The surface covered by the binder spanned a helix end, the loop after it, nearby strands and a second helix on a MarR family transcriptional regulator from Pseudomonas borbori. The binder was a nanobody, numbered here sequentially along its chain rather than by an antibody scheme. Nothing was measured: every structure and outcome came from computational prediction.

Target sequence: MEAFFFGYQAFTAKADEMLARRGLSRVHHRILFFIGKYPGLSMKQLLGYLGVSKQALNTPLRQLLEMHLVQSLTAEDDKRKRLLGFTAEGAKLELALRREQAKLLQRAFTEAGETAVDGWLQVNLALGHSLPGTLSSEQD

Starting nanobody: QVQLVETGGGLVQPGGSLRLSCTASGFSISNKWMTWYRQAPGKQRELVAVINVPGDGTNYTDSVRGRFTISRDNTKNMVYLQMNSLKPEDTAVYYCNVWGSNSWGQGTQVTVSS

Backbone model:
């Protein structure tokens, strides 16, 4: 239990600092993560991946739109459908966050070794199966 | 001059494959999300695929998911669309573009017919 808790704190620490300088929090980071992983995703898909209510999503998403980090495009073939993506500035921010987290993971993976990394991945995938809304690669 | 040129279209049988290429000139795609759209005769242009800047995030319209794959090569300033298991309903002019742009090239014709 402790290893999972402190590992997560270490993994998020630099990203949290970078986001805090912009007035953003972990909920914004989760939104940015899914928009980056699934560019052009719909609002329905984003809610499903986050596992939150529309009410819980509206304020942090509006903040990202107003800060010009995220943009919304209306689908040409369905005017009721909004597709979410990054602006140039949002893409820069998300990439910078991922780069810092990748540095931490690379050091940890090198220290732990390949067998431990494989086990860590299997455990995390197993934990993720208990959540509503799974990663799209597993759903497809 | 800022330009996107699509190539690789052609006539193919149902079940066949094509690989479309998009060459960008006059700007770098390295910090831009890239897309493929298509427009069938008498229909509005629809988004087919999107790829993020690192290339590890992709998304597709439902009708092509599992059959089409978008990819990019930032060092060559190119974007690709691998189209497998083609169907007659995939017949359209295909365009690449930057996410959010309304500037369109000539596109490349894909025709799927027996």
């Amino acid at each position: 239990m402790e290893a999972f808790f402190f590992g997560y704190q270490a993994f998020t620490a630099k990203a949290d600092e970078m986001l805090a300088r912009r007035g953003l929090s972990r909920v914004h980071h989760r939104i940015l993560f899914f928009i980056g992983k699934y560019p052009g995703l719909s609002m329905k898909q984003l809610l499903g991946y986050l596992g939150v209510s529309k009410q819980a999503l509206n304020t942090p998403l509006r903040q990202l739109l107003e800060m010009h980090l995220v943009q919304s495009l209306t689908a040409e073939d369905d005017k009721r459908k909004r597709l979410l993506g990054f602006t140039a500035e949002g893409a820069k921010l998300e990439l910078a966050l991922r780069r810092e987290q990748a540095k931490l993971l690379q050091r940890a993976f090198t220290e732990a070794g390949e067998t431990a990394v494989d086990g860590w991945l299997q455990v995390n995938l197993a934990l993720g199966h208990s959540l509503p809304g799974t990663l799209s690669s597993e759903q497809d | 001059q800022v330009q996107l040129v699509e190539t690789g279209g052609g006539l193919v049988q149902p079940g066949g494959s094509l690989r479309l290429s998009c060459t960008a000139s006059g700007f770098s795609i390295s910090n831009k999300w890239m897309t493929w759209y298509r427009q069938a005769p008498g229909k509005q242009r629809e988004l087919v695929a999107v790829i993020n800047v690192p290339g590890d995030g992709t998304n597709y319209t439902d009708s092509v998911r599992g059959r089409f794959t978008i990819s990019r090569d930032n060092t060559k300033n190119m974007v690709y669309l691998q189209m497998n298991s083609l169907k007659p309903e995939d017949t359209a002019v295909y365009y690449c573009n930057v996410w959010g742009s309304n500037s369109w090239g000539q596109g490349t014709q894909v025709t799927v017919s027996s």

In the starting design, W33 of CDR1 lay against target I35, P39, G85 and F86, and W99 of CDR3 covered target G40, Q71, L73 and L83 to G85. In CDR2, N52 and N59 hydrogen-bonded to the backbone of target G36 and P39 respectively, while D56 formed a salt bridge with target R98. Each candidate was built from and compared with the reference, the best design up to that point.

Introduced into the starting design, N52D/P54V produced a predicted loss in binding. In CDR2, N52 had bonded to the backbone of target G36 and P54 had grazed target R98, but the candidate could not be placed reliably. Aspartate lacks asparagine's hydrogen-bond donor, a possible cause, though the valine may have contributed.

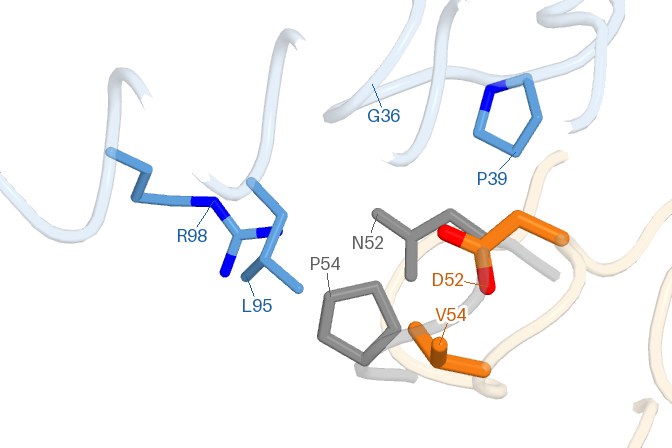
N52D/P54V near target G36, P39, L95 and R98, with old side chains gray, new ones orange and target residues blue. Throughout, dashed lines are the polar contacts of just the one model drawn; the text follows the consensus of the predictions, so the two can differ.

With I51M/G57V installed, the nanobody was predicted to be an inferior binder. Both CDR2 residues had only brushed the target, I51 at P39 and G57 at G36, K37 and P39. No dependable complex emerged, perhaps because glycine permits backbone shapes that valine resists.

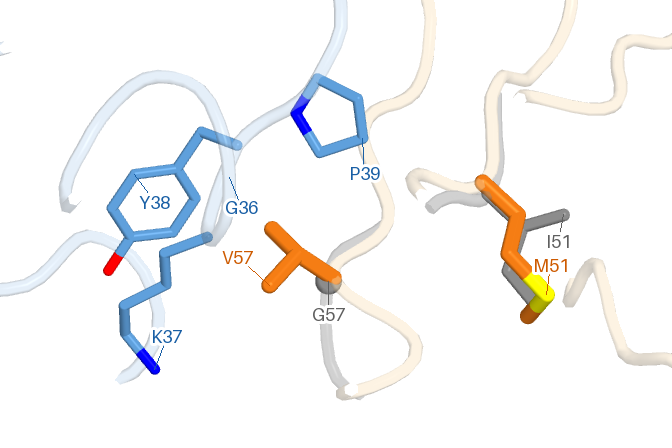
I51M/G57V overlaid on the reference pose, beside target G36 to P39.

For mutant I51L/T58I, predicted binding was diminished. T58, also in CDR2, had lain at the fringe of target K37 to P39. The new binding position was uncertain, and such faint original contacts did not explain the loss.

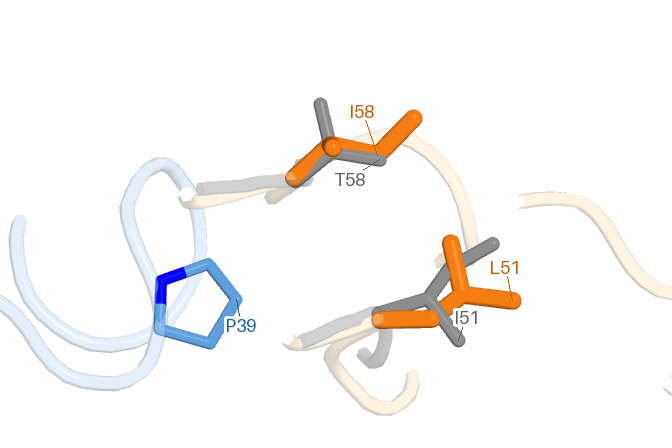
I51L/T58I overlaid on the reference pose, beside target P39.

Adding W33Q/G100A produced a large predicted gain, and this candidate became the reference. Q33 gave up much of tryptophan's packing but stayed against target F86 and hydrogen-bonded to its backbone. In CDR3, A100 rested on target L73, which glycine had scarcely reached, and framework Q44 met target D77. An amide suits exposed backbone and a methyl group suits leucine, so either mutation could have helped.

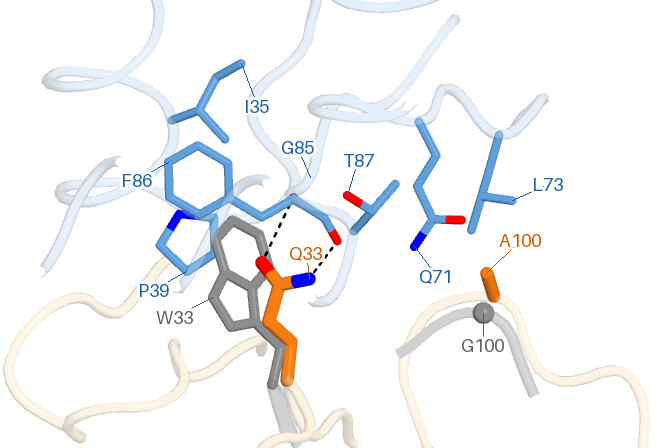
W33Q/G100A with target I35, P39, L73, G85 and F86.

Carrying D56S/N59S, the nanobody was modelled as a far poorer binder. S56 reduced the salt bridge with target R98 to a hydrogen bond. N59 had been lying on target Y38 and P39; S59 retained only P39, bonding to its backbone. Binder N52 and G57 gained bonds to the target backbone, but T58 lost the main-chain hydrogen bond it made to target K37 in the reference. The new bonds apparently did not compensate.

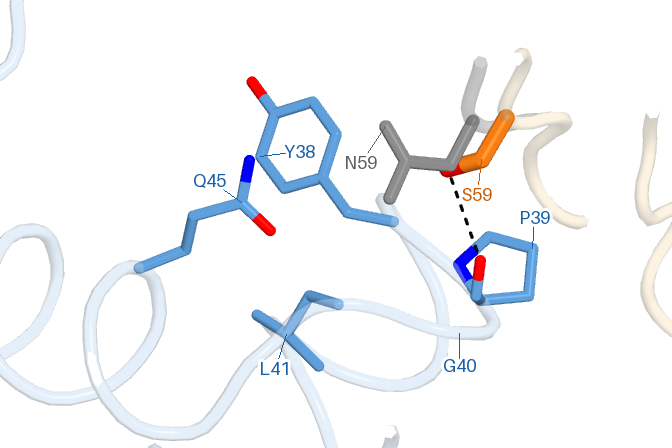
N59S beside target Y38, P39, G40 and L41.

In mutant I51M/A100I, predicted binding fell sharply. The model found no trustworthy placement to replace the one in which I51 skimmed target P39 and A100 sat on target L73. Isoleucine may have been too bulky there, although I51M had also appeared in an earlier weaker candidate.

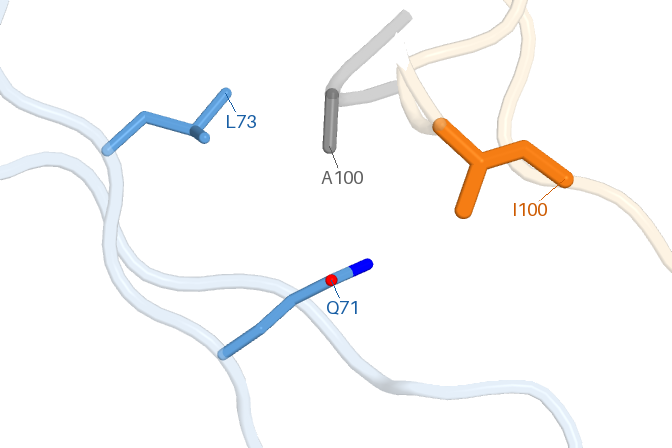
A100I overlaid on the reference pose, with target Q71 and L73.

Introduced into the reference, N52L/W99Y caused a large predicted loss. N52 had bonded to target G36 and touched P39, while W99 had covered the strand surface around target L73. Leucine cannot make that side-chain bond, and tyrosine brings a hydroxyl to a largely nonpolar patch. With no reliable complex to inspect, both explanations remained tentative.

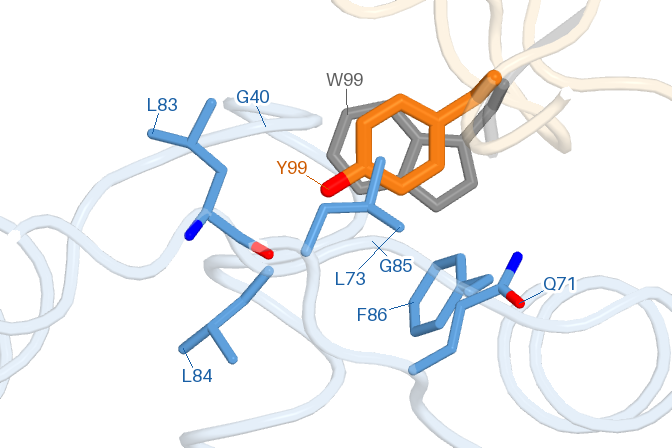
W99Y overlaid on the reference pose, with target G40, Q71, L73 and L83 to F86.

With V53S/D56H in CDR2, the nanobody was expected to bind less well. S53, like valine, hardly reached target A91. H56 lay against target R98 and hydrogen-bonded to it, but the salt bridge was gone, suggesting that the negative charge mattered more than contact alone.

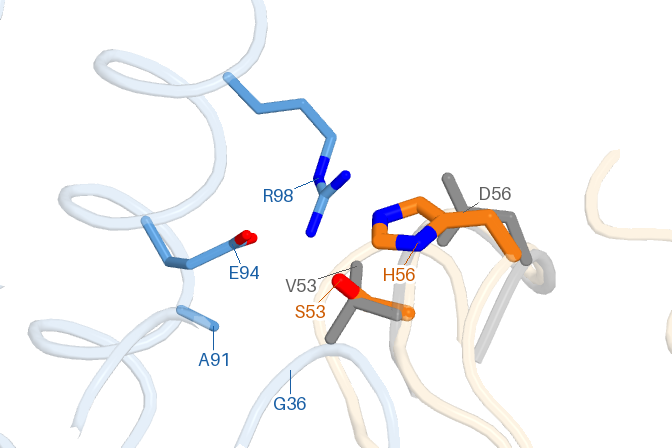
V53S/D56H near target A91, E94 and R98.

Mutant Q33M/I51T showed greatly diminished predicted binding. M33 packed against target P39, G85 and F86 but could not reproduce glutamine's bond to the F86 backbone. T51 remained marginal at target P39. Binder N52 gained contact with target F86, while T58 lost its bond to target K37. Added packing seemed a poor exchange for these hydrogen bonds.

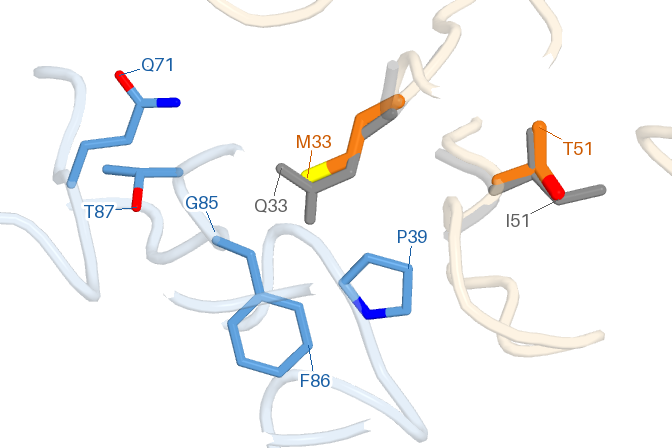
Q33M/I51T with target P39, G85 and F86.

The pair G57R/N59D produced a steep drop in predicted binding, and the complex became uncertain. Arginine put a long, positive side chain where glycine had skirted target K37, and aspartate put a charge where N59 had rested on target Y38 and P39. Either could have unsettled CDR2.

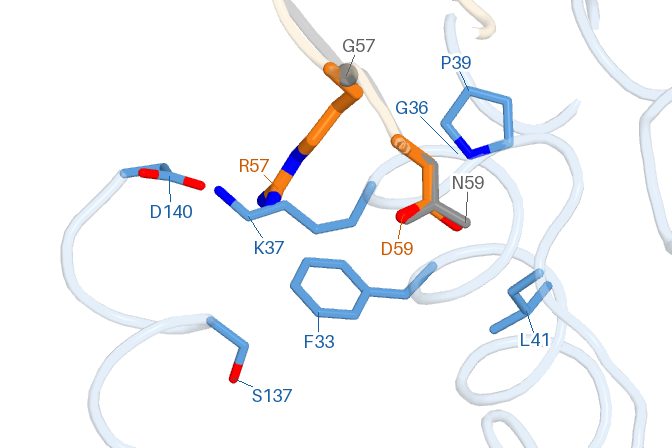
G57R/N59D overlaid on the reference pose, near target G36, K37, P39 and L41.

With Q33F/T58Y in place, the nanobody was predicted to be a much weaker binder. Binder F33 restored tryptophan-like packing on target I35, P39, G85 and F86, at the cost of the F86 hydrogen bond. Y58 kept the main-chain bond to target K37, but N52 and N59 both lost their packing on target P39. The rings may have crowded CDR2 away from the target loop.

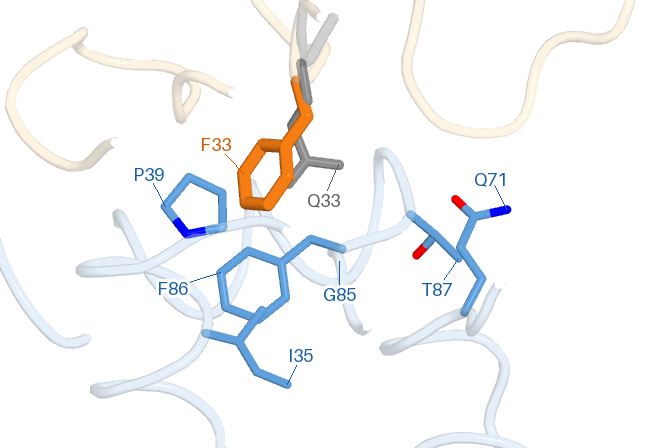
Q33F with target I35, P39, G85 and F86.

For mutant D56F/G57N, computed binding was much reduced. F56 gave up the salt bridge to target R98 and found no stable partner. N57 went beyond glycine's light touch, bonding to the backbone of target G36 and lying against K37, yet binder T58 lost its bond to K37. The missing charge and an altered loop shape were both plausible causes.

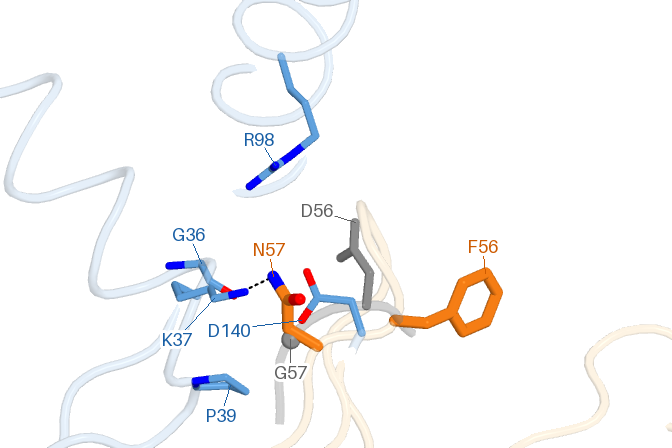
D56F/G57N near target G36, K37, P39 and R98.

Introduced into the reference, P54L/W99F produced a predicted gain, and both mutations were carried forward alongside W33Q/G100A. L54 packed on target L95, as proline had in the reference, and F99 covered the same residues as tryptophan. Binder Q33 added a bond to the backbone of target I35 and packing on P39 and G85, while N52 lost its packing on P39. The smaller ring may have let Q33 settle closer, but the two mutations were never tested separately.

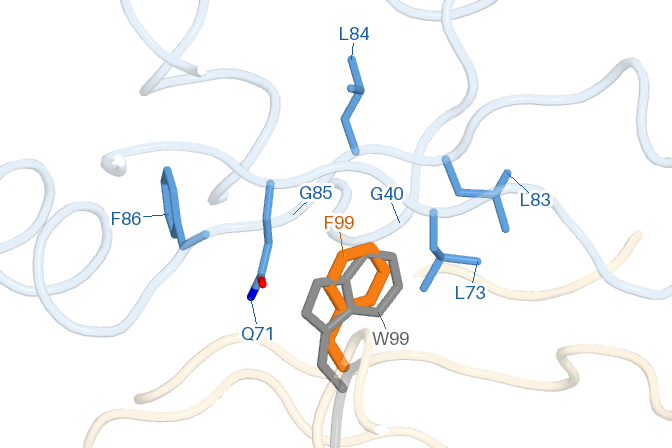
W99F with target G40, Q71, L73 and L83 to F86.

With G57D/T58K installed, the nanobody was modelled as a markedly inferior binder. D57, unlike glycine, pressed against target K37 and formed a salt bridge with it. However, K58 lost the main-chain bond to that lysine, the binder shifted, and Q33 came off target G85. The new charge pair apparently could not offset the disturbed fit.

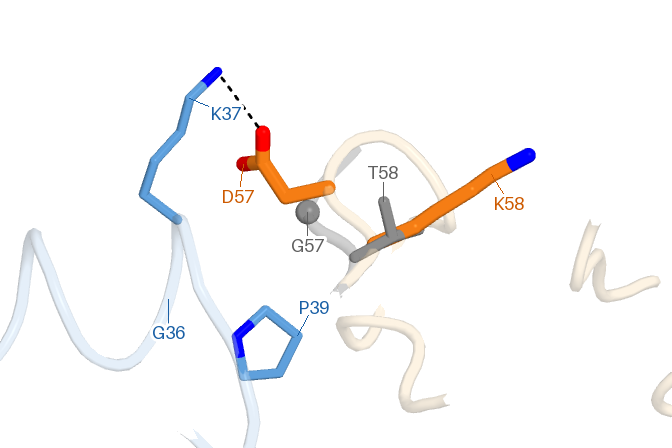
G57D/T58K beside target G36, K37 and P39.

Mutant Q33R/N52D had far lower predicted binding and no dependable placement. Q33 had bonded to the backbone of target I35 and F86, and N52 to that of target G36. Replacing both neutral amides with charged groups probably suited this backbone-lined surface poorly.

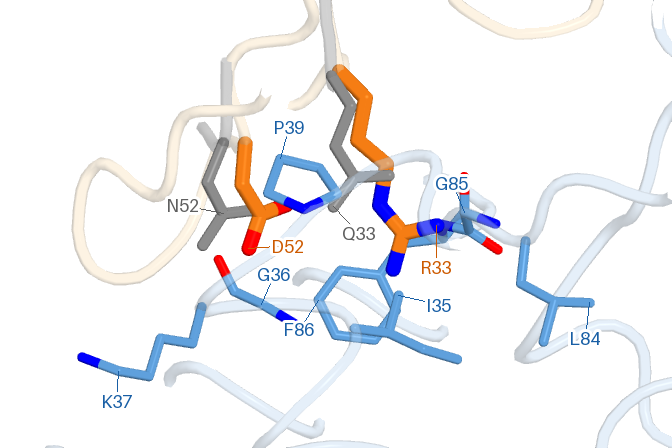
Q33R/N52D overlaid on the reference pose, with target I35, G36, P39, G85 and F86.

The best design overall was W33Q/P54L/W99F/G100A, with a confidently modelled interface and predicted binding far better than at the start.

Final nanobody: QVQLVETGGGLVQPGGSLRLSCTASGFSISNKQMTWYRQAPGKQRELVAVINVLGDGTNYTDSVRGRFTISRDNTKNMVYLQMNSLKPEDTAVYYCNVFASNSWGQGTQVTVSS

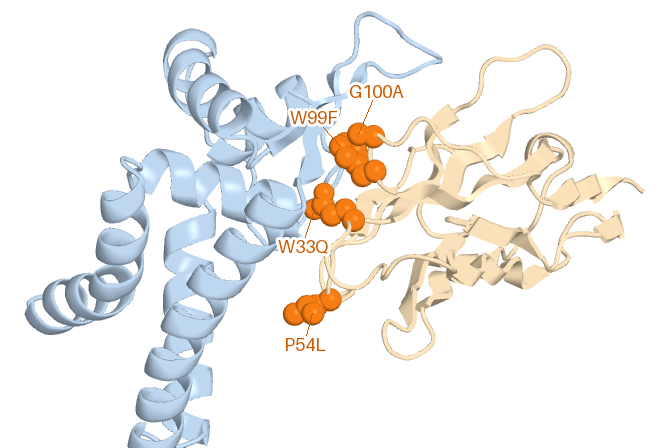
The final complex, with the target pale blue, the binder pale orange and side chains that differ from the start as orange spheres.

Since mutations always came in pairs, the preferences at single positions remained inferences. The predictions favored neutral amides facing the target's exposed backbone: binder Q33 for I35 and F86, N52 for G36, and N59 for P39, with V50 also packing on that proline. They favored an acid at binder position 56, opposite target R98. Nonpolar patches were best served by leucine at 54 against target L95, phenylalanine at 99 over target L73 and L83 to G85, and a small alanine at 100, which ended up against target Q71. At the edge, framework R45 paired with target E76, a contact no mutation tested directly.

The predictions argued against hydrophobic or charged replacements for the amides at binder positions 33 and 52, against removing the charge at 56, and against replacing I51, G57 or T58, which probably shaped CDR2 for its main-chain bond to target K37. Above all, they favored a binder that kept its hydrogen bonds to the target backbone over one that traded them for extra packing or a new salt bridge.